Interviewer: What chemical problem does this site pose?

Designer: The target is an antitoxin SocA-like Panacea domain-containing protein from Williamsoniiplasma, and its surface here is mixed. Greasy side chains (M1, V3, I6, I9, I10, F131, I133, F134) sit among charged ones (K7, R13, E14, E28, E129). A binder has to cover the first group without stranding the second. The structures and effects we discuss are all computed, by comparing the interface scores a structure prediction model gives; nothing is measured.

Interviewer: Here are the two chains, each numbered from its first residue.

Target: MNVEYIKNIISEREEFNSFFELETHDIEKLWFAINQFFIMAKENNFTVYKTHLLKFISILELEYVKEAGNFFTGQKLIKMENGPVPSKFDDFLKEIIKCNKNCNTFPFNVKMVGITEPKAIVEWNNNFETFDIFTSKFQLEIIKASVEIIFEEKTVLNLSNYTHKYKSWITAKMNKEINLFDEIIDEERKKEMEMIYG
Starting binder: SPLFSVLQALVNIHLHLKPSLKPEFVDMIISFFQKMDAASKEEQKQVMEDHVEELKKFFEKYGVEYADQYVELVKEKEAEI

Folding the sequences together gives this model.
Amino acid sequence: MNVEYIKNIISEREEFNSFFELETHDIEKLWFAINQFFIMAKENNFTVYKTHLLKFISILELEYVKEAGNFFTGQKLIKMENGPVPSKFDDFLKEIIKCNKNCNTFPFNVKMVGITEPKAIVEWNNNFETFDIFTSKFQLEIIKASVEIIFEEKTVLNLSNYTHKYKSWITAKMNKEINLFDEIIDEERKKEMEMIYG
Amino acid sequence: SPLFSVLQALVNIHLHLKPSLKPEFVDMIISFFQKMDAASKEEQKQVMEDHVEELKKFFEKYGVEYADQYVELVKEKEAEI
């Protein structure tokens, strides 16, 4: 492994993390959660499309706020017609789809299928390592529960309808950021979180 | 490959370090892989053990948070080699 290759890997990973505008520990939790999703998908013979991955990330953020009164990562979700979208992650996937070469540092391999209505199948890159040290046992249970929602709903239409029931989606304006605080039921906890992040 | 997994673990650790520590840590990563490339199979185990000890000293010197977890992760990945 030569010096230039090592430096390129380091530089690419720094660029990935800065793209999301999250703390490094939070983006690492996100990578771990997504790796868990792909492990469970493989075990259940579930084909992951780009839209399944985006829905998983949105549902995980929203389910975690509901259950914990705290953020999983606190990443930006945008209200779209078909549900909340993690906009930075969506843009990141678009970059991977454009890149057909030298993507060994990307966490995903993307395969376009179909001619008239192409869909993006997403597969985990087994060379992309994740850490579990920033993810608690409670967080892991919410990750797994969120994966089960993807498996139960199955289709993009069902998942869209599922996500339309979140208070934070309902109250947001179309094409604007969802207020994750709206999922917090306990008003005192909501005020605490708004003071910390607000 | 097992070597690539070790690189990924070290790169992930690097991302969590304070910016002031990153140049020295990058030099440690480069040095480790250069030593592994030069080492015979019989020598590689000692190179890996020395690397773990070097990491422990670096993390202790600078009071790096999660140091024990980082060392264990690297040990786990090196054990696959």

The starting binder is the first working design. The first mutant combines three swaps on it: L to D at position 7, N to E at 12 and I to E at 30. Does it bind the target better or worse?

Designer: On the binder's first helix, L7 lies against target M1, Y5, I6 and I9, while N12 hydrogen-bonds to R13 and to the backbone of E129 and touches F131. On helix 2, I30 covers V3 and K7. The prediction is much worse, so the working design stays. The model can't place this mutant reliably, which leaves no new contacts to read. A likely reason is that acids replace greasy chains at 7 and 30, but the three swaps can't be separated.

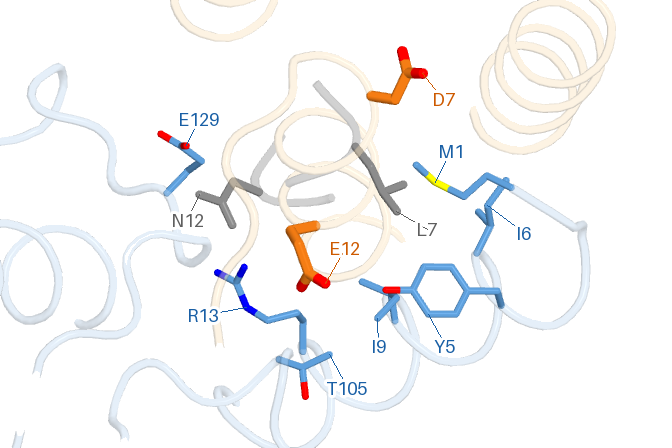
L7D and N12E laid onto the earlier design's pose, near target M1, Y5, I6, I9, R13 and E129, with the old side chains gray, the new ones orange and the target's residues blue. Here and below, any dashes link polar atoms that lie close in one sampled model; the description keeps to bonds found in a majority of the models.

Interviewer: Next, N to F at position 12, F to I at 33 and K to I at 77. Which direction does binding move?

Designer: N12 has the contacts I just gave. F33, on helix 2, rests on M1 and I6, and K77, on helix 4, forms a salt bridge with E129. Binding is predicted to move sharply downward, and the mutant is dropped. Again the pose is too uncertain to interpret. Losing the positive partner of E129 may contribute, though any of the three could be responsible.

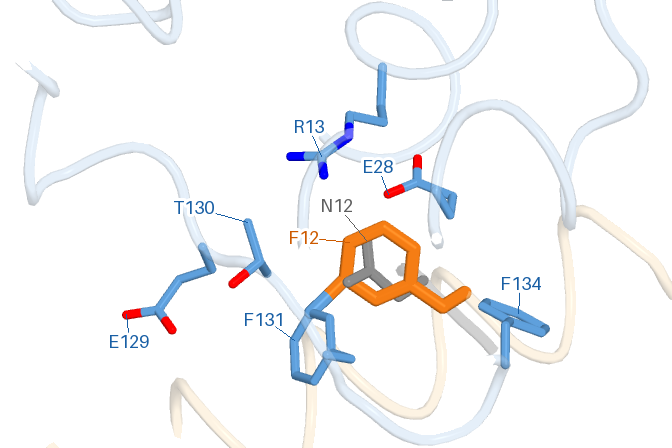
N12F beside target R13, E28, E129, F131 and F134.

Interviewer: Now F to L at position 4 with L to Q at 21. Is that a stronger binder than the working design, or a weaker one?

Designer: F4, near the start of helix 1, touches Y5 and N127. L21, on helix 2, has no steady contact with the target. The pair is predicted to be a stronger binder and becomes the working design. L4 keeps N127 but loses Y5, and Q21 still touches nothing, so the contacts don't explain the gain.

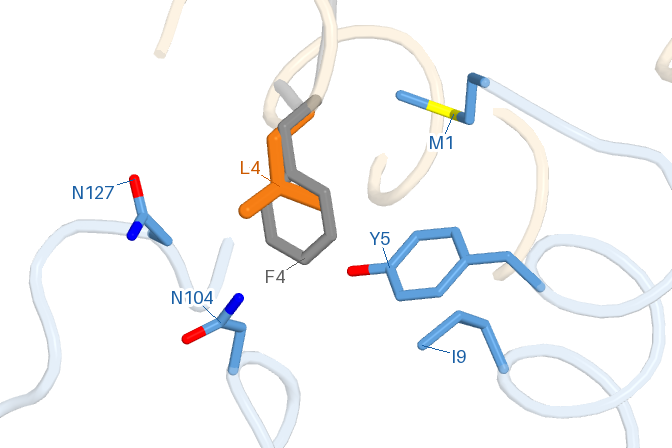
F4L near target Y5, I9 and N127.

Interviewer: On that new background, V to L at position 26 and D to S at 37. Better or worse?

Designer: Both are on helix 2. V26 sits against I10, and the side chain of D37 hydrogen-bonds to the backbone of M1. The model calls this mutant worse, so it goes no further. L26 shifts to K7, and S37 makes no steady contact. Elsewhere, Q8 loses its hydrogen bond to R13 and H14 its contact with E14, while H16 gains E28 and I29 gains I6. The lost polar contacts are a plausible cost, but the two swaps arrive together.

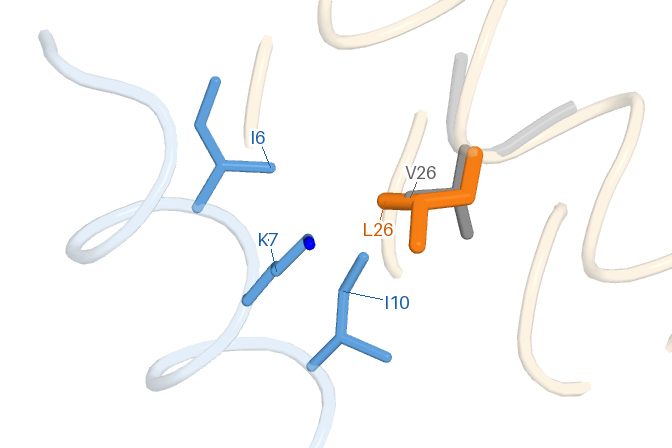
V26L beside target I6, K7 and I10.

Interviewer: Two swaps on helix 1: S to R at position 5 and H to K at 16. Where does binding go?

Designer: S5 hydrogen-bonds to E129. H16 nestles among T24, H25 and F134. The predicted direction is steeply downward, and the working design is unchanged. No dependable pose comes out. One candidate reason is that K16 gives up an aromatic ring beside F134, but nothing here isolates it from R5.

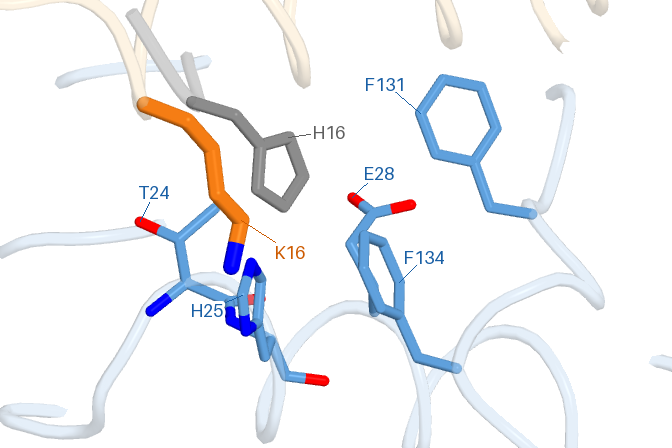
H16K laid onto the earlier design's pose, among target T24, H25, E28, F131 and F134.

Interviewer: L to Q at position 3, Y to N at 66 and E to G at 80. Stronger or weaker?

Designer: L3 only grazes M1. Y66, in the loop before helix 4, covers F134, and E80 has no steady contact. The answer is neither: the mutant is predicted to bind about equally, and it isn't carried forward. N66 now meets I133, while Q3 and G80 change little. N12 trades its hydrogen bond to R13 for one to E28, Q8 gains N127, H16 gains F131, and Y70 loses I133. Gains and losses may simply offset.

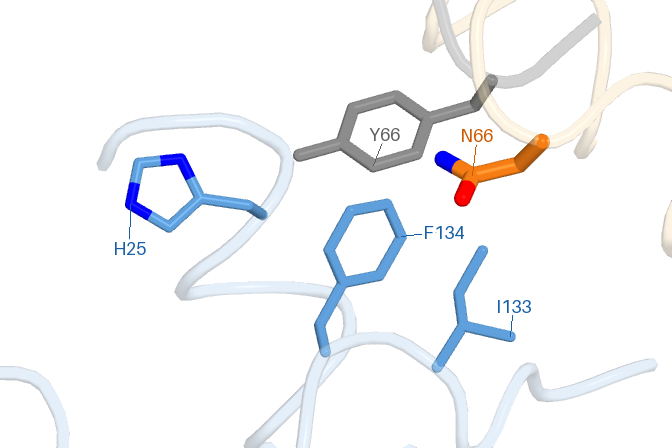
Y66N beside target H25, I133 and F134.

Interviewer: A single swap, I to V at position 13. Does it leave the binder better or worse off?

Designer: I13, on helix 1, touches F131. Neither: predicted binding looks about equal, and the working design keeps its isoleucine. V13 still touches F131. The two side chains are both greasy and differ little in size, which probably explains the tie.

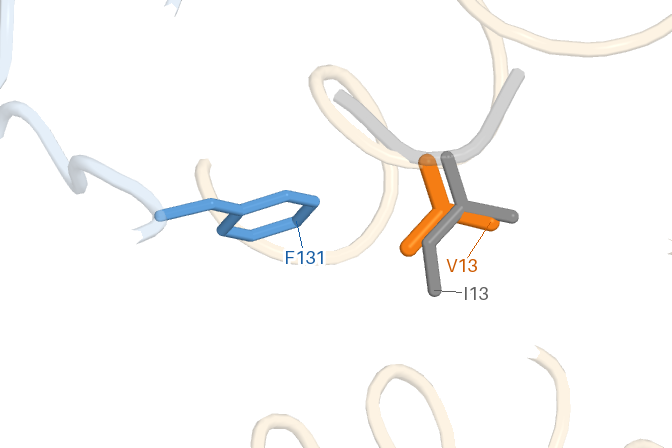
I13V against target F131.

Interviewer: S to H at position 1, L to T at 7 and H to Y at 14. Which way does binding move?

Designer: The backbone of S1 hydrogen-bonds to N127. L7 still covers M1, Y5, I6 and I9, and H14 lies near I10 and E14. Binding is predicted to fall a long way, and the mutant is set aside. The model has no trustworthy pose for it. T7 is smaller and more polar than leucine, a poor match for those greasy neighbors, though H1 and Y14 could also matter.

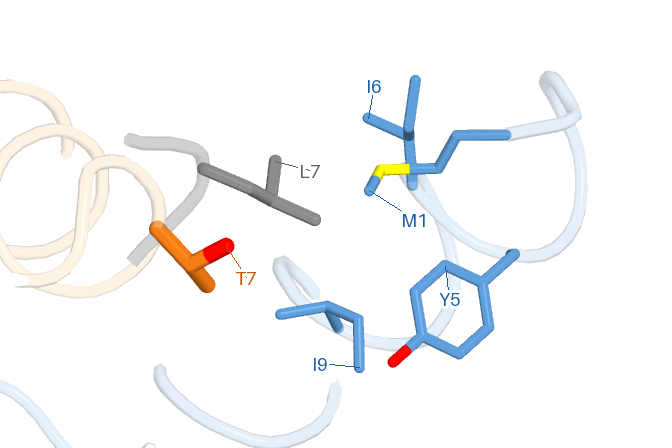
L7T laid onto the earlier design's pose, near target M1, Y5, I6 and I9.

Interviewer: L to I at position 3 and L to M at 73. A stronger binder or a weaker one?

Designer: L3 grazes M1, and L73, on helix 4, rests on F131. Neither again: the predicted strength is equivalent, and the swaps aren't kept. I3 and M73 hold the same contacts, and N12 gains a hydrogen bond to E28. Both swaps exchange one greasy chain for another, which fits the small effect.

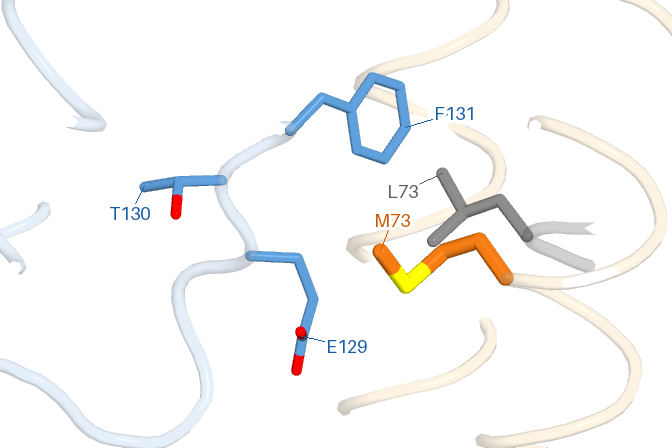
L73M beside target E129, T130 and F131.

Interviewer: Position 73 alone, then: L to H. Better or worse?

Designer: L73 has that one contact, F131. The mutant is predicted to be better and becomes the working design. H73 keeps F131 and adds a hydrogen bond to E129. Q8 also gains N127 and A9 gains E129, while N12 exchanges R13 for E28. The likely benefit is a polar partner for E129 with the greasy contact retained.

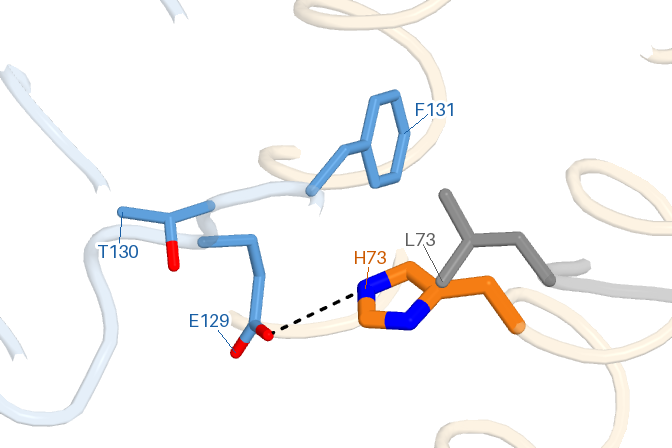
L73H beside target E129, T130 and F131.

Interviewer: With H73 in place, N to F at position 12 and Q to E at 69. Which direction?

Designer: N12 now hydrogen-bonds to E28 and to the backbone of E129, and touches F131. Q69, on helix 4, sits on I133. Predicted binding moves upward, and both swaps are carried forward. F12 reaches E28, F131, I133 and F134, while E69 stays on I133. L4 gains Y5 and I9. Q8 now hydrogen-bonds to the backbone of N127 instead of N104, and the backbone bond from S1 to N127 is lost. An aromatic ring suits that greasy cluster, which may outweigh the lost hydrogen bonds. F12 also appeared in a mutant that failed, but alongside two other swaps.

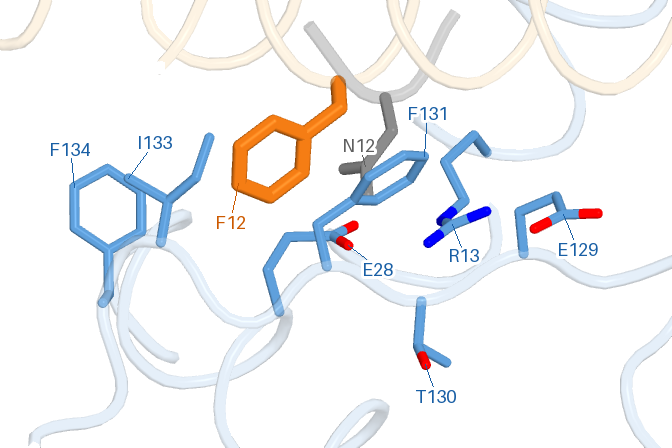
N12F among target E28, F131, I133 and F134.

Interviewer: Now F back to N at position 12, together with L to F at 3. Stronger or weaker than the working design?

Designer: F12 has the four contacts just listed, and L3 still only grazes M1. It is predicted to be a weaker binder, so F12 and L3 stay. N12 recovers hydrogen bonds to R13 and E28 and keeps F131, but loses I133 and F134. F3 does no more than L3 did. L4 also loses I9, and Q8 its hydrogen bonds to the backbones of N127 and E129. The smaller greasy contact at 12 is the likelier cause, though F3 isn't excluded.

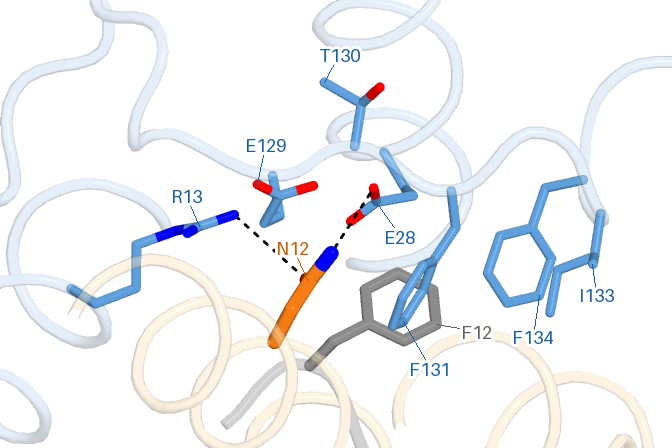
F12N among target R13, E28, F131, I133 and F134.

Interviewer: L to M at position 7, L to K at 15 and Y to W at 66. Does the binder end up better or worse?

Designer: L7 holds its usual greasy group. L15, on helix 1, lies against R13 and E14, and Y66 covers F134. The prediction is far worse, and the working design stands. No reliable pose survives. K15 puts a positive charge near R13, which may repel it, but M7 and W66 are not cleared.

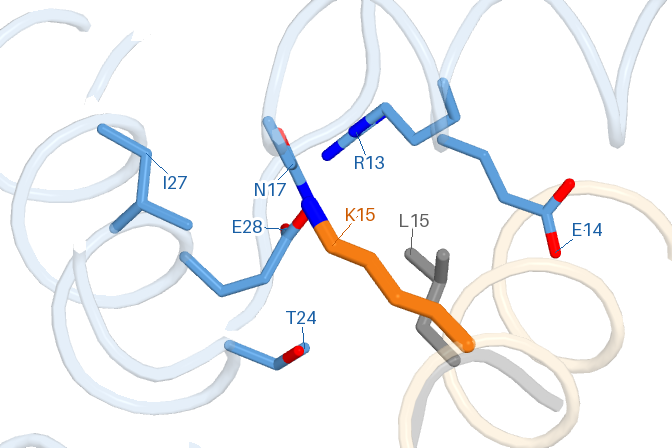
L15K laid onto the earlier design's pose, near target R13, E14, T24 and E28.

Interviewer: S to K at position 5, H to L at 14 and H back to L at 73. Where does binding go?

Designer: S5 hydrogen-bonds to E129, H14 makes only slight contact with I10 and E14, and H73 now hydrogen-bonds to D132 and touches I133. Binding is predicted to go upward, and this mutant becomes the working design. K5 lies along E129, L14 settles on I10, L73 covers F131 and I133, and Y70 gains F134. Opposite charges at 5 and greasy matches at 14 and 73 make sense, but the credit can't be divided.

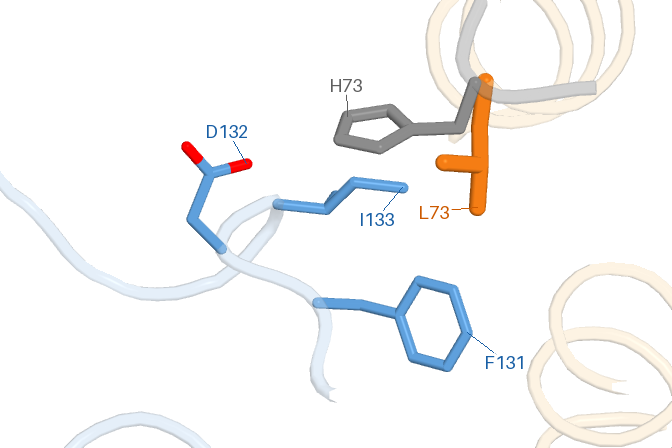
H73L beside target F131, D132 and I133.

Interviewer: Q to R at position 8, L to H at 14 and L to E at 15. Stronger or weaker?

Designer: Q8 hydrogen-bonds to R13 and to the backbones of N127 and E129. L14 sits on I10. L15 lies against R13 and E14, and its backbone hydrogen-bonds to T24. The model expects a much weaker binder and gives no firm pose, so the working design survives. R8 near R13 and E15 near E14 both pair like charges, a probable cost that the combination doesn't let us assign.

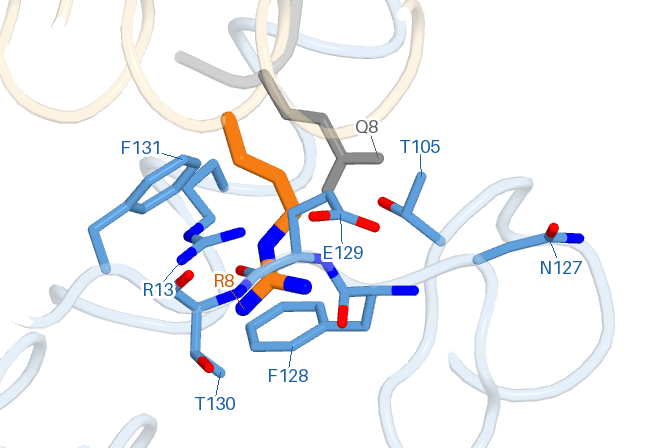
Q8R laid onto the earlier design's pose, near target R13, N127, E129 and F131.

Interviewer: So which design is the overall best?

Designer: The one that gained K5, L14 and L73. Against the starting binder it carries L4, K5, F12, L14, Q21 and E69, and it is predicted to bind far better.

Final binder: SPLLKVLQALVFILLHLKPSQKPEFVDMIISFFQKMDAASKEEQKQVMEDHVEELKKFFEKYGVEYADEYVELVKEKEAEI

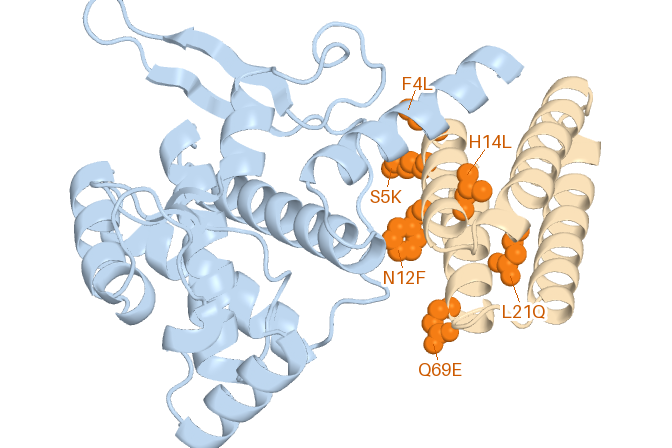
The whole final complex, target pale blue and binder pale orange, with the side chains that differ from the start as orange spheres.

Interviewer: What does this target want from a binder?

Designer: The predictions favor a greasy first helix with well-placed polar groups. Keep leucine at 7 against M1, I6 and I9: D, T and M all appear only in mutants that fail badly, though never alone. Keep leucine at 15 too, since both K and E occur in failures. An aromatic F at 12 suits F131, I133 and F134. Leucine at 14 looks good over I10, with less certainty.

Around the edge, the predictions favor a polar chain at 8, a lysine at 5 beside E129, K77 for its salt bridge with E129, and D37 for the backbone of M1. H16 is best left alone. On helix 2, V26, I30 and F33 supply greasy cover, and every mutant that changes one of them is predicted to be worse, always with other swaps present.

Some positions are forgiving. I or V serves at 13, and 73 accepts L, M or H, with the preference depending on its neighbors. Position 3 adds little contact whichever residue is there.

What to avoid is charge buried in the greasy patches, or set beside a like charge on the target. Where swaps came together, treat the lesson as a lead and test each one alone.